Nanobody design against an AIG2-like gamma-glutamylcyclotransferase domain

The binder covers a patch of β-strands and the neighbouring N-terminal loop on a gamma-glutamylcyclotransferase AIG2-like domain-containing protein from Alphaproteobacteria. The surface mixes aliphatic side chains and prolines with a few charges.

Target sequence: MTGQGPEHRLATYGTLSPGESNFAQLADLQGTWSRGTVRGHRLPSGTGPAEGYPVFRADPSGPEVPVHLLYSPDLPTHWPRLDAFEGEGYRRAVIEVQTPDGPVLANIYLAA

Starting nanobody (VHH): EVQLVESGGGLVQAGGSLRLSCVASGITVSDSILAWYRQPPGNERDWVATIGYKATQYADSVKGRFTVSRDNAKNTLYLQMNSLEPEDTATYYCWDYKNRIWGQGTLVTVSS

Co-folded model of the target and the binder:
């Protein structure tokens, strides 16, 4: 099983990450976790619906920001649930993630 | 407005080759994460390939036969399809992840 497109990957930088408060949203998905970096800016709080929660603004010319990277064949059937959980303060997009094994493409929840 | 216009589809014999083009306006192809999808007759759209800044990823069914590339001067995304098989018959679409825009598609028919 090698779902190799971005639909099988999620990069996390906030409460969805391993060890963080909302990891339960991802904990039961089959797959593997690794580390990488994305370029942009992690802000400790968004605005409006995302106030008080970390957000990310992608910027290909920006600094590298560490992320956790989930590969999971289960993700495609969970995107509607995860999108609803994140809500209006976030939007899901595709981003390039640098890993020790080279760049890959993944989904990420950005500031709306 | 963002527009994607695919072309280059047609009838080709099994074992043959074809190059598809996706001309973009309203975005800069070199600054975009873009994909090819295909929709076989009577089926859902399937992911084919995604190109990012340094990463390029392919579905297992096309890996080694299809190559995605871009020509920044023409603001165009290409899909080079070699060793075509009847199972490659589909309408091919380009997709812009950021703006969530599809092109209108170009039909590829591979005859045995």

All structures and outcomes here are computed predictions, plausible but untested by experiment. Numbering runs sequentially along each chain and follows no antibody scheme.

At the start, the binder's CDR2 lies along the target's strands. Its Tyr53, Lys54 and Ala55 make backbone hydrogen bonds to target Glu96, and its Gln57 hydrogen-bonds to target Arg9. Ile33 in CDR1 covers target Val94, Ile95 and Leu105, while Tyr97 in CDR3 rests on target Pro6 and Val94. Framework residues Trp47 and Asp60 meet the target's N-terminal loop. Each variant is made from, and compared with, the best design so far, called the incumbent.

1. Y53P/R100E ranks far worse than the starting design. In CDR2, Tyr53 lies against target Pro60 and Glu96, while Arg100 in CDR3 only grazes target Arg92. Glutamate might be expected to suit a nearby arginine, but the variant has no reliable placement on the target, so neither mutation can be singled out.

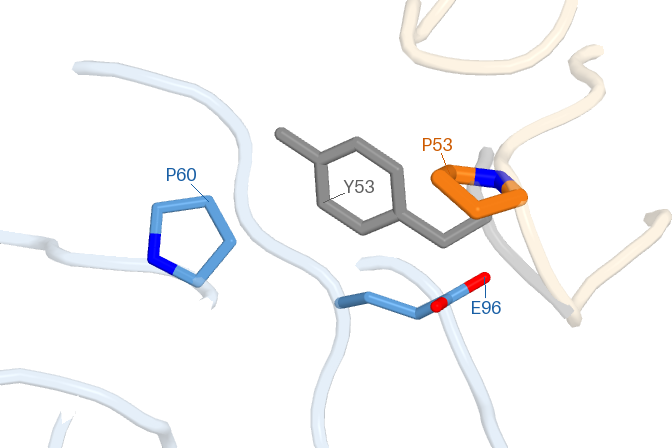
Y53P beside target Pro60 and Glu96, with the old side chain in gray, the new one in orange and target residues in blue. In every panel, a dashed line is a polar contact in that particular model; the text follows the consensus of the predictions, so the two can differ.

2. Y53H/Y58N, both in CDR2, also ranks far worse. Histidine offers a smaller, more polar ring to target Pro60 and Glu96, and asparagine replaces a tyrosine that hardly reaches target Gln4. The predicted complex is too uncertain to show what either does.

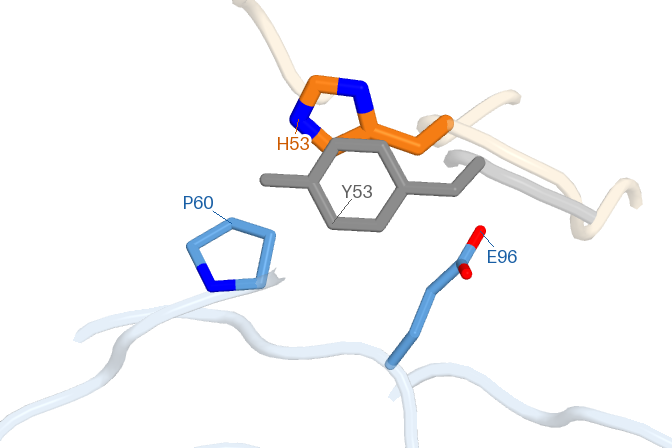
Y53H with target Pro60 and Glu96.

3. With Y58L/Y97K the design ranks far worse, and its position on the target becomes unclear. Lysine puts a flexible, charged chain where the ring of binder Tyr97 covers target Pro6 and Val94. That is plausibly a poor match for a nonpolar patch, although the loss of binder Tyr58 may contribute.

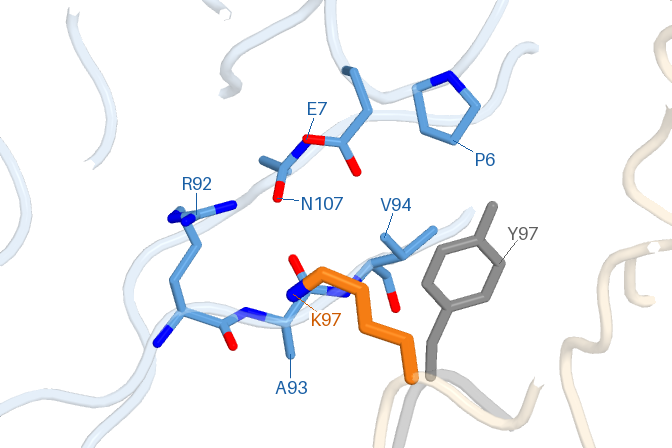
Y97K laid onto the incumbent's pose, near target Pro6, Glu7, Arg92 and Val94.

4. The CDR2 pair I51P/Y58R ranks far worse. Binder Ile51 and Tyr58 only brush target Leu105 and Gln4, respectively, so their contacts do not explain why no dependable complex emerges. Proline lacks a backbone NH and may distort the strand leading into the CDR2 turn.

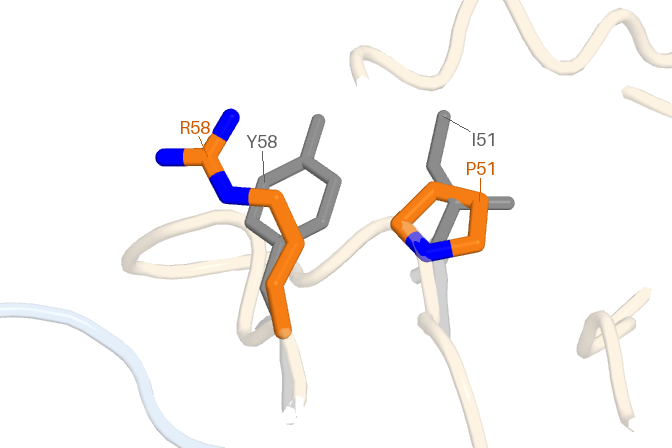
I51P and Y58R laid onto the incumbent's pose, with no target residue close enough to draw.

5. G52K/Y53F ranks far worse too, with no trustworthy binding mode. Binder Gly52 sits just within reach of target Glu96 and Leu105, where a long side chain could crowd the interface or reshape CDR2. Phenylalanine removes only a hydroxyl and looks the milder mutation, but the two are not separated.

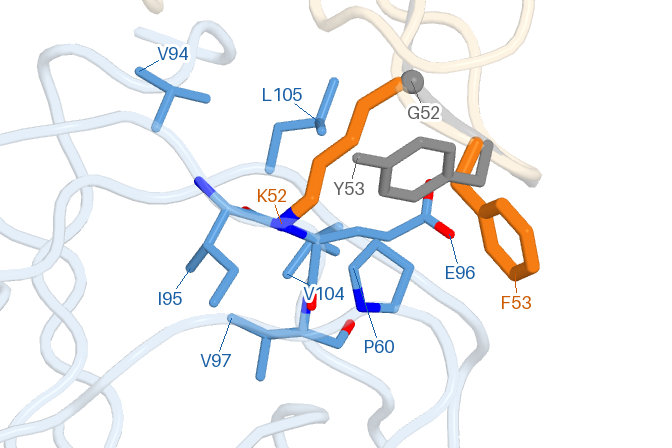
G52K and Y53F laid onto the incumbent's pose, among target residues including Pro60, Glu96 and Leu105.

6. For Q57Y/Y58H the ranking is far worse. Binder Gln57 hydrogen-bonds to target Arg9 and leans on target Leu105, an arrangement that a bulky tyrosine may be unable to reproduce. Binder Tyr58 changes as well, and the modelled complex is too doubtful to assign a cause.

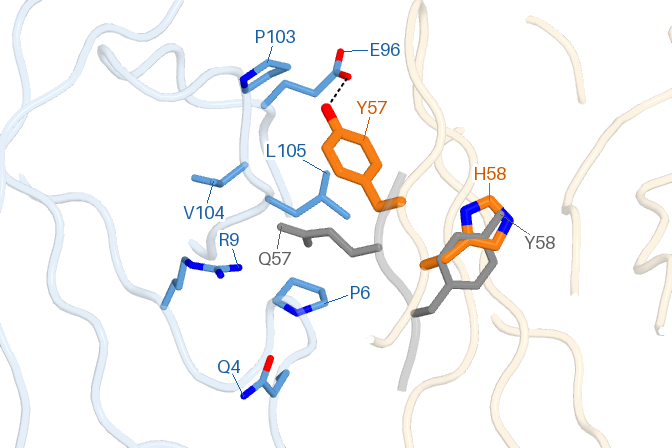
Q57Y and Y58H with target residues including Gln4, Arg9 and Leu105.

7. T50A/Y53K ranks better and becomes the incumbent. In CDR2, Thr50 rests on target Pro6 and Leu105, whereas Ala50 only skims the leucine. Binder Lys53 keeps the backbone hydrogen bond to target Glu96 but gives up the tyrosine's packing against target Pro60 and Glu96. These losses do not explain the gain. A positive charge near the glutamate might help, or the smaller alanine might let CDR2 settle more easily.

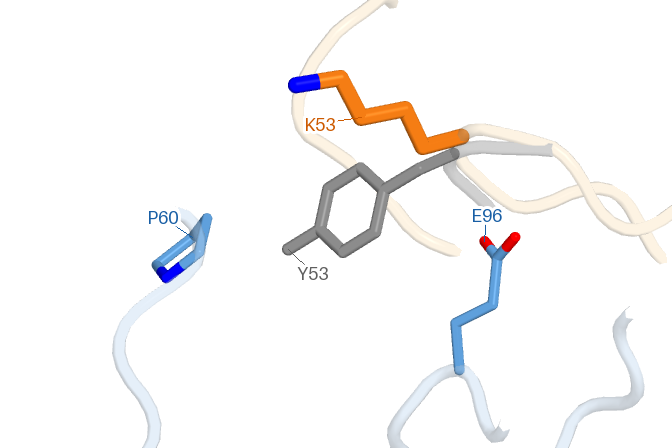
Y53K next to target Pro60 and Glu96.

8. A55H/Y97L ranks far worse than the new incumbent. Binder Ala55 nestles among target Glu96, Pro103, Val104 and Leu105, probably with too little room for a histidine ring. Leucine at binder position 97 remains nonpolar but lacks the flat face that covers target Pro6 and Val94. Either could explain why the variant finds no convincing fit.

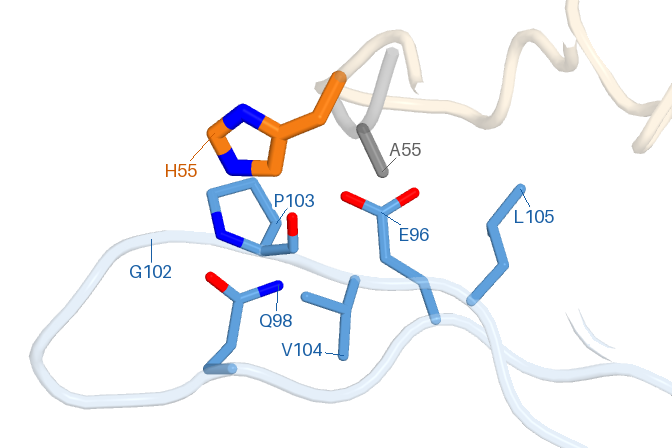
A55H laid onto the incumbent's pose, near target Glu96, Pro103, Val104 and Leu105.

9. I33T/A55E ranks far worse, and its docking is unresolved. Threonine shrinks the binder's hydrophobic cover over target Val94, Ile95 and Leu105. Glutamate at binder position 55 brings bulk and a like charge next to target Glu96. Both seem unfavorable, in unknown proportions.

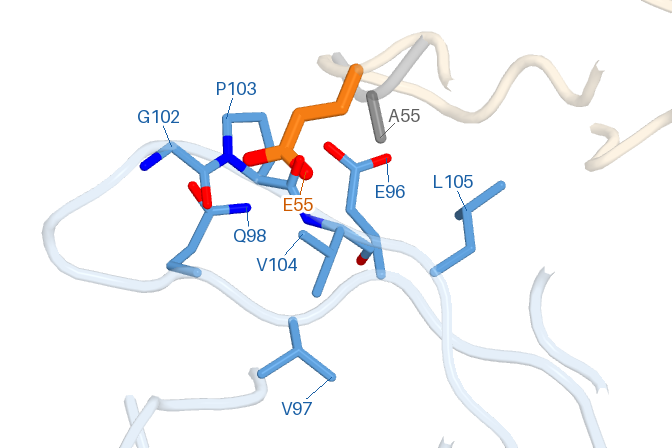
A55E laid onto the incumbent's pose, near target Glu96, Gln98, Pro103 and Leu105.

10. K53P/K98N ranks better and is carried forward. Binder Pro53 sits against target Glu96 in place of the lysine's backbone hydrogen bond. In CDR3, Lys98 has no lasting contact, whereas Asn98 hydrogen-bonds to the backbone of target Val94. The short amide may anchor CDR3 while proline stiffens CDR2. Proline is evidently acceptable here, so the result of variant 1 may reflect R100E or the different surrounding sequence.

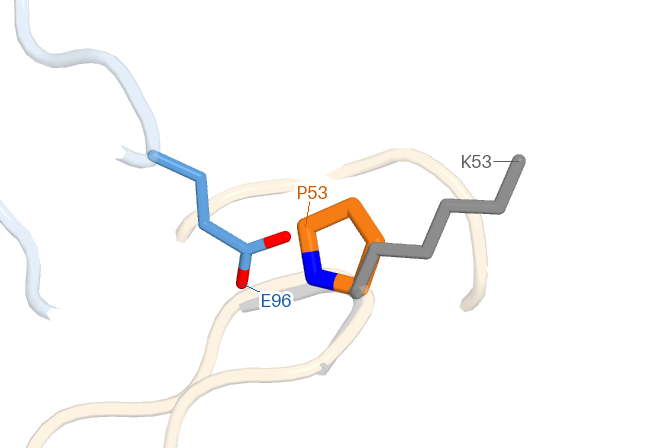
K53P beside target Glu96.

11. A59G/R100D ranks far worse. The incumbent's Arg100 lies close to the like-charged target Arg92, yet aspartate gains no stable contact in its place. In CDR2, Gly59 trades a faint touch on target Gln4 for one on target Gly3, and binder Gln57 gains a hydrogen bond to the backbone of target Gln4. The contacts leave the drop unexplained, though glycine may loosen the binder's backbone.

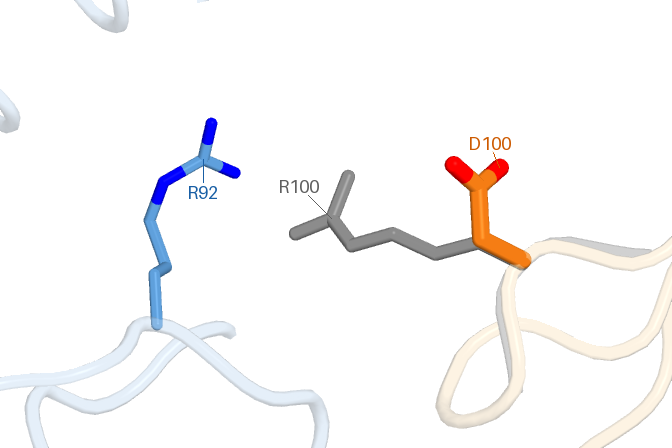
R100D beside target Arg92.

12. With A50F/Y97L the design ranks far worse and cannot be placed with any certainty. Binder Ala50 lies at the margin of target Pro6 and Leu105, where a phenyl ring may be too large. Binder Tyr97 is again lost in a poorly ranked variant, which suggests that its ring matters, although a second mutation accompanies it each time.

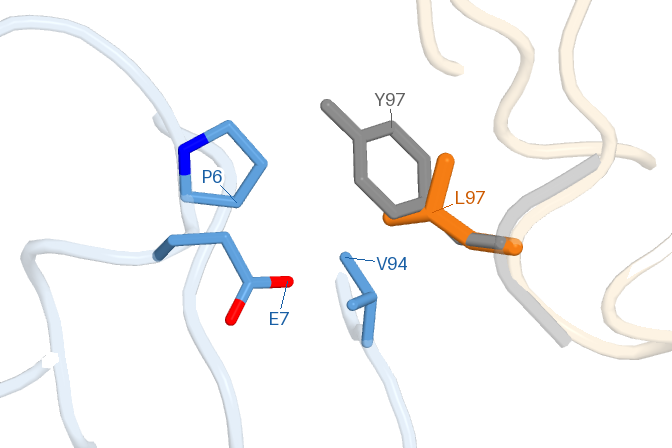
Y97L laid onto the incumbent's pose, with target Pro6, Glu7 and Val94.

13. K54R/N98I ranks far worse. Binder Arg54 keeps the backbone hydrogen bond to target Glu96 and the contact with target Pro103, and adds a salt bridge to the glutamate. However, binder Ile98 loses the hydrogen bond to target Val94, and binder Pro53 comes away from target Glu96. These losses may outweigh both the salt bridge and the easing of the like-charge approach between binder Arg100 and target Arg92.

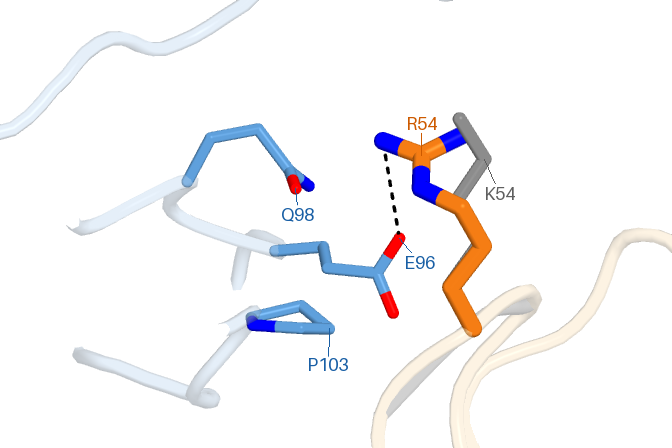
K54R with target Glu96, Gln98 and Pro103.

14. P53K/N98Y likewise ranks far worse. Binder Lys53 recovers its backbone hydrogen bond to target Glu96, while binder Tyr98 lies against target Arg91 instead of bonding to target Val94. Since lysine serves well in variant 7, replacing the asparagine is the likelier cause.

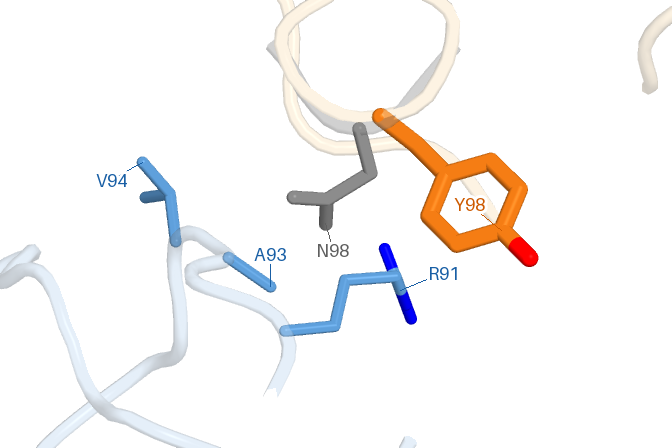
N98Y with target Arg91, Ala93 and Val94.

15. Q57E/R100K ranks better, giving a new incumbent. Binder Glu57 retains glutamine's hydrogen bond to the backbone of target Leu105, shifts its packing from that residue to target Val104, and forms a salt bridge with target Arg9. Binder Lys100 only grazes target Arg92, easing the close approach of like charges, and framework Asp60 gains contact with target Met1. Better charge matching at either mutated site could account for the gain.

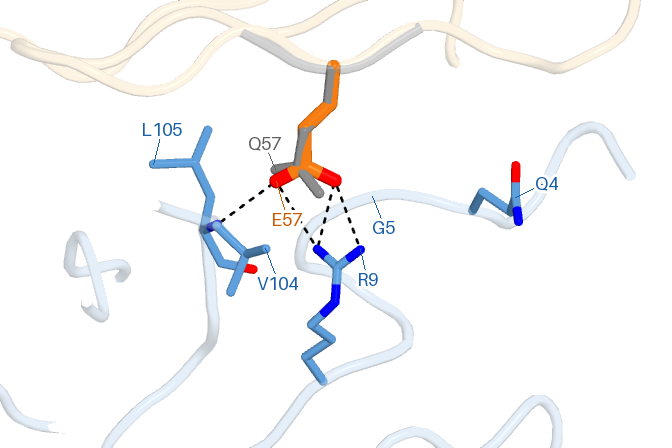
Q57E with target Gln4, Gly5, Arg9, Val104 and Leu105.

16. G52Y/E57Q ranks far worse, leaving no credible complex. Glutamine removes the charge that pairs with target Arg9, but earlier incumbents dock with glutamine there. Suspicion therefore falls more on the tyrosine replacing binder Gly52, which, as in variant 5, may have little room beside target Glu96 and Leu105.

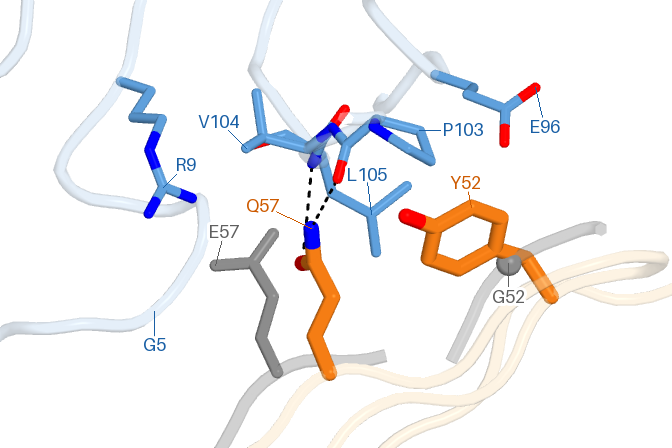
G52Y and E57Q with target residues including Arg9, Glu96 and Leu105.

17. For E57N/N98D the ranking is far worse. Binder Asn57 still bonds to the backbone of target Leu105 but, being shorter and neutral, loses the salt bridge to target Arg9 and the contact with target Val104. Binder Asp98 lacks asparagine's side-chain hydrogen-bond donor, which may be why it releases target Val94. A new hydrogen bond from binder Asp60 to target Gln4 apparently does not compensate.

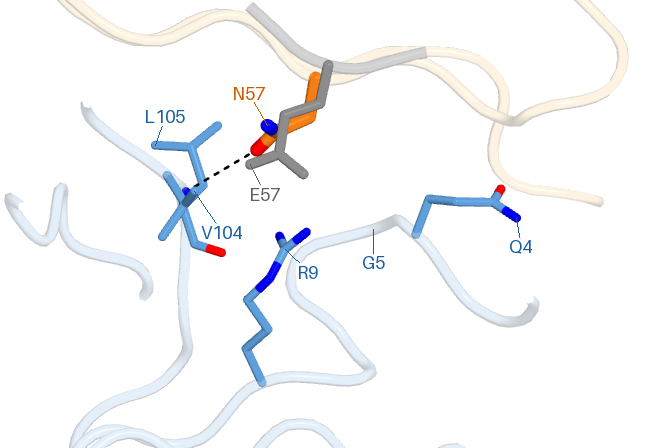
E57N near target Arg9, Val104 and Leu105.

18. P53G/K100R ranks about the same, and the incumbent stays. Binder Gly53 scarcely reaches target Glu96, binder Lys54 loses its packing on target Glu96 and Pro103, and binder Ala55 loses its backbone hydrogen bond. Binder Arg100 again approaches target Arg92. Binder Asn98 gains contact with target Ala93, but the contacts alone do not explain the level result.

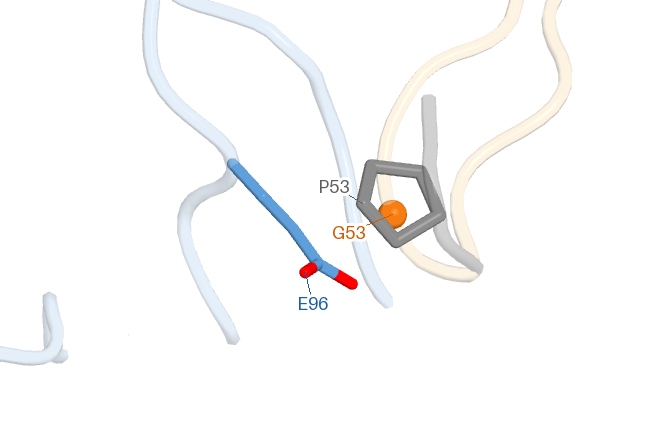
P53G beside target Glu96.

19. K54H/A55V ranks roughly level with the incumbent and is not kept. Binder His54 preserves the backbone hydrogen bond to target Glu96 and adds one from its side chain, while leaving target Pro103. Binder Val55 still fits against target Glu96, Pro103 and Leu105 but loses its backbone hydrogen bond and its contact with target Val104. With binder Glu57 now also resting on target Leu105, gains and losses may cancel.

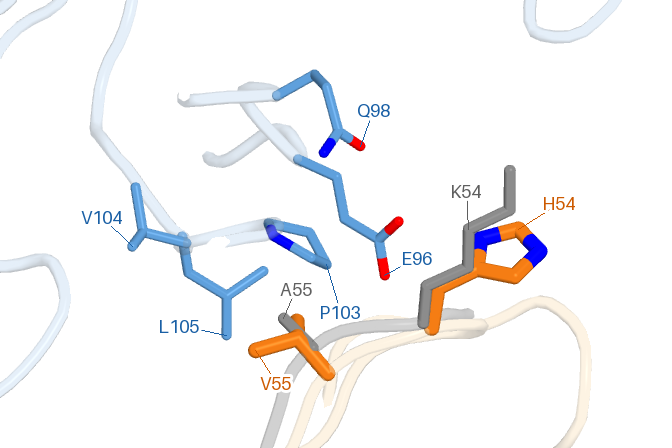
K54H and A55V with target Glu96, Gln98, Pro103, Val104 and Leu105.

The best design is variant 15, which carries T50A/Y53P/Q57E/K98N/R100K relative to the start. It ranks far better than the starting design, and its interface is predicted with confidence.

Final sequence: EVQLVESGGGLVQAGGSLRLSCVASGITVSDSILAWYRQPPGNERDWVAAIGPKATEYADSVKGRFTVSRDNAKNTLYLQMNSLEPEDTATYYCWDYNNKIWGQGTLVTVSS

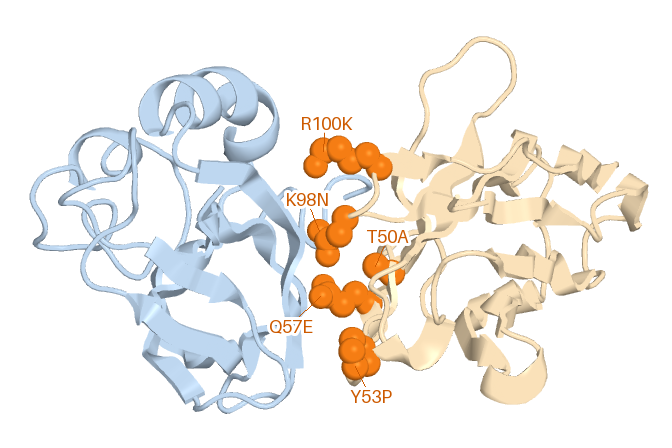
The whole final complex, with the target in pale blue, the binder in pale orange and side chains that differ from the start as orange spheres.

The predictions favor a binder that holds the target's strands through backbone hydrogen bonds, supported by nonpolar packing. Binder Lys54 and Ala55 bond to target Glu96, Ile33 covers target Val94, Ile95 and Leu105, and the binder's aromatic Trp47 and Tyr97 both meet target Pro6. Binder position 57 appears best served by glutamate, which reaches target Arg9 and the Leu105 backbone, and position 98 by asparagine, which bonds to the backbone of target Val94.

Within CDR2, the predictions favor small residues at 50, 52 and 55, although valine at 55 is tolerated alongside histidine at 54. Position 53 is more permissive, accepting lysine, proline or glycine in suitable combinations. Changes to avoid in the binder are bulk at 50 or 52, histidine or glutamate at 55, proline at 51, a small polar residue at 33, an acid at 100, and replacement of Tyr58, Tyr97 or Asn98. Because every variant pairs two mutations, each of these preferences is an inference about predicted binding.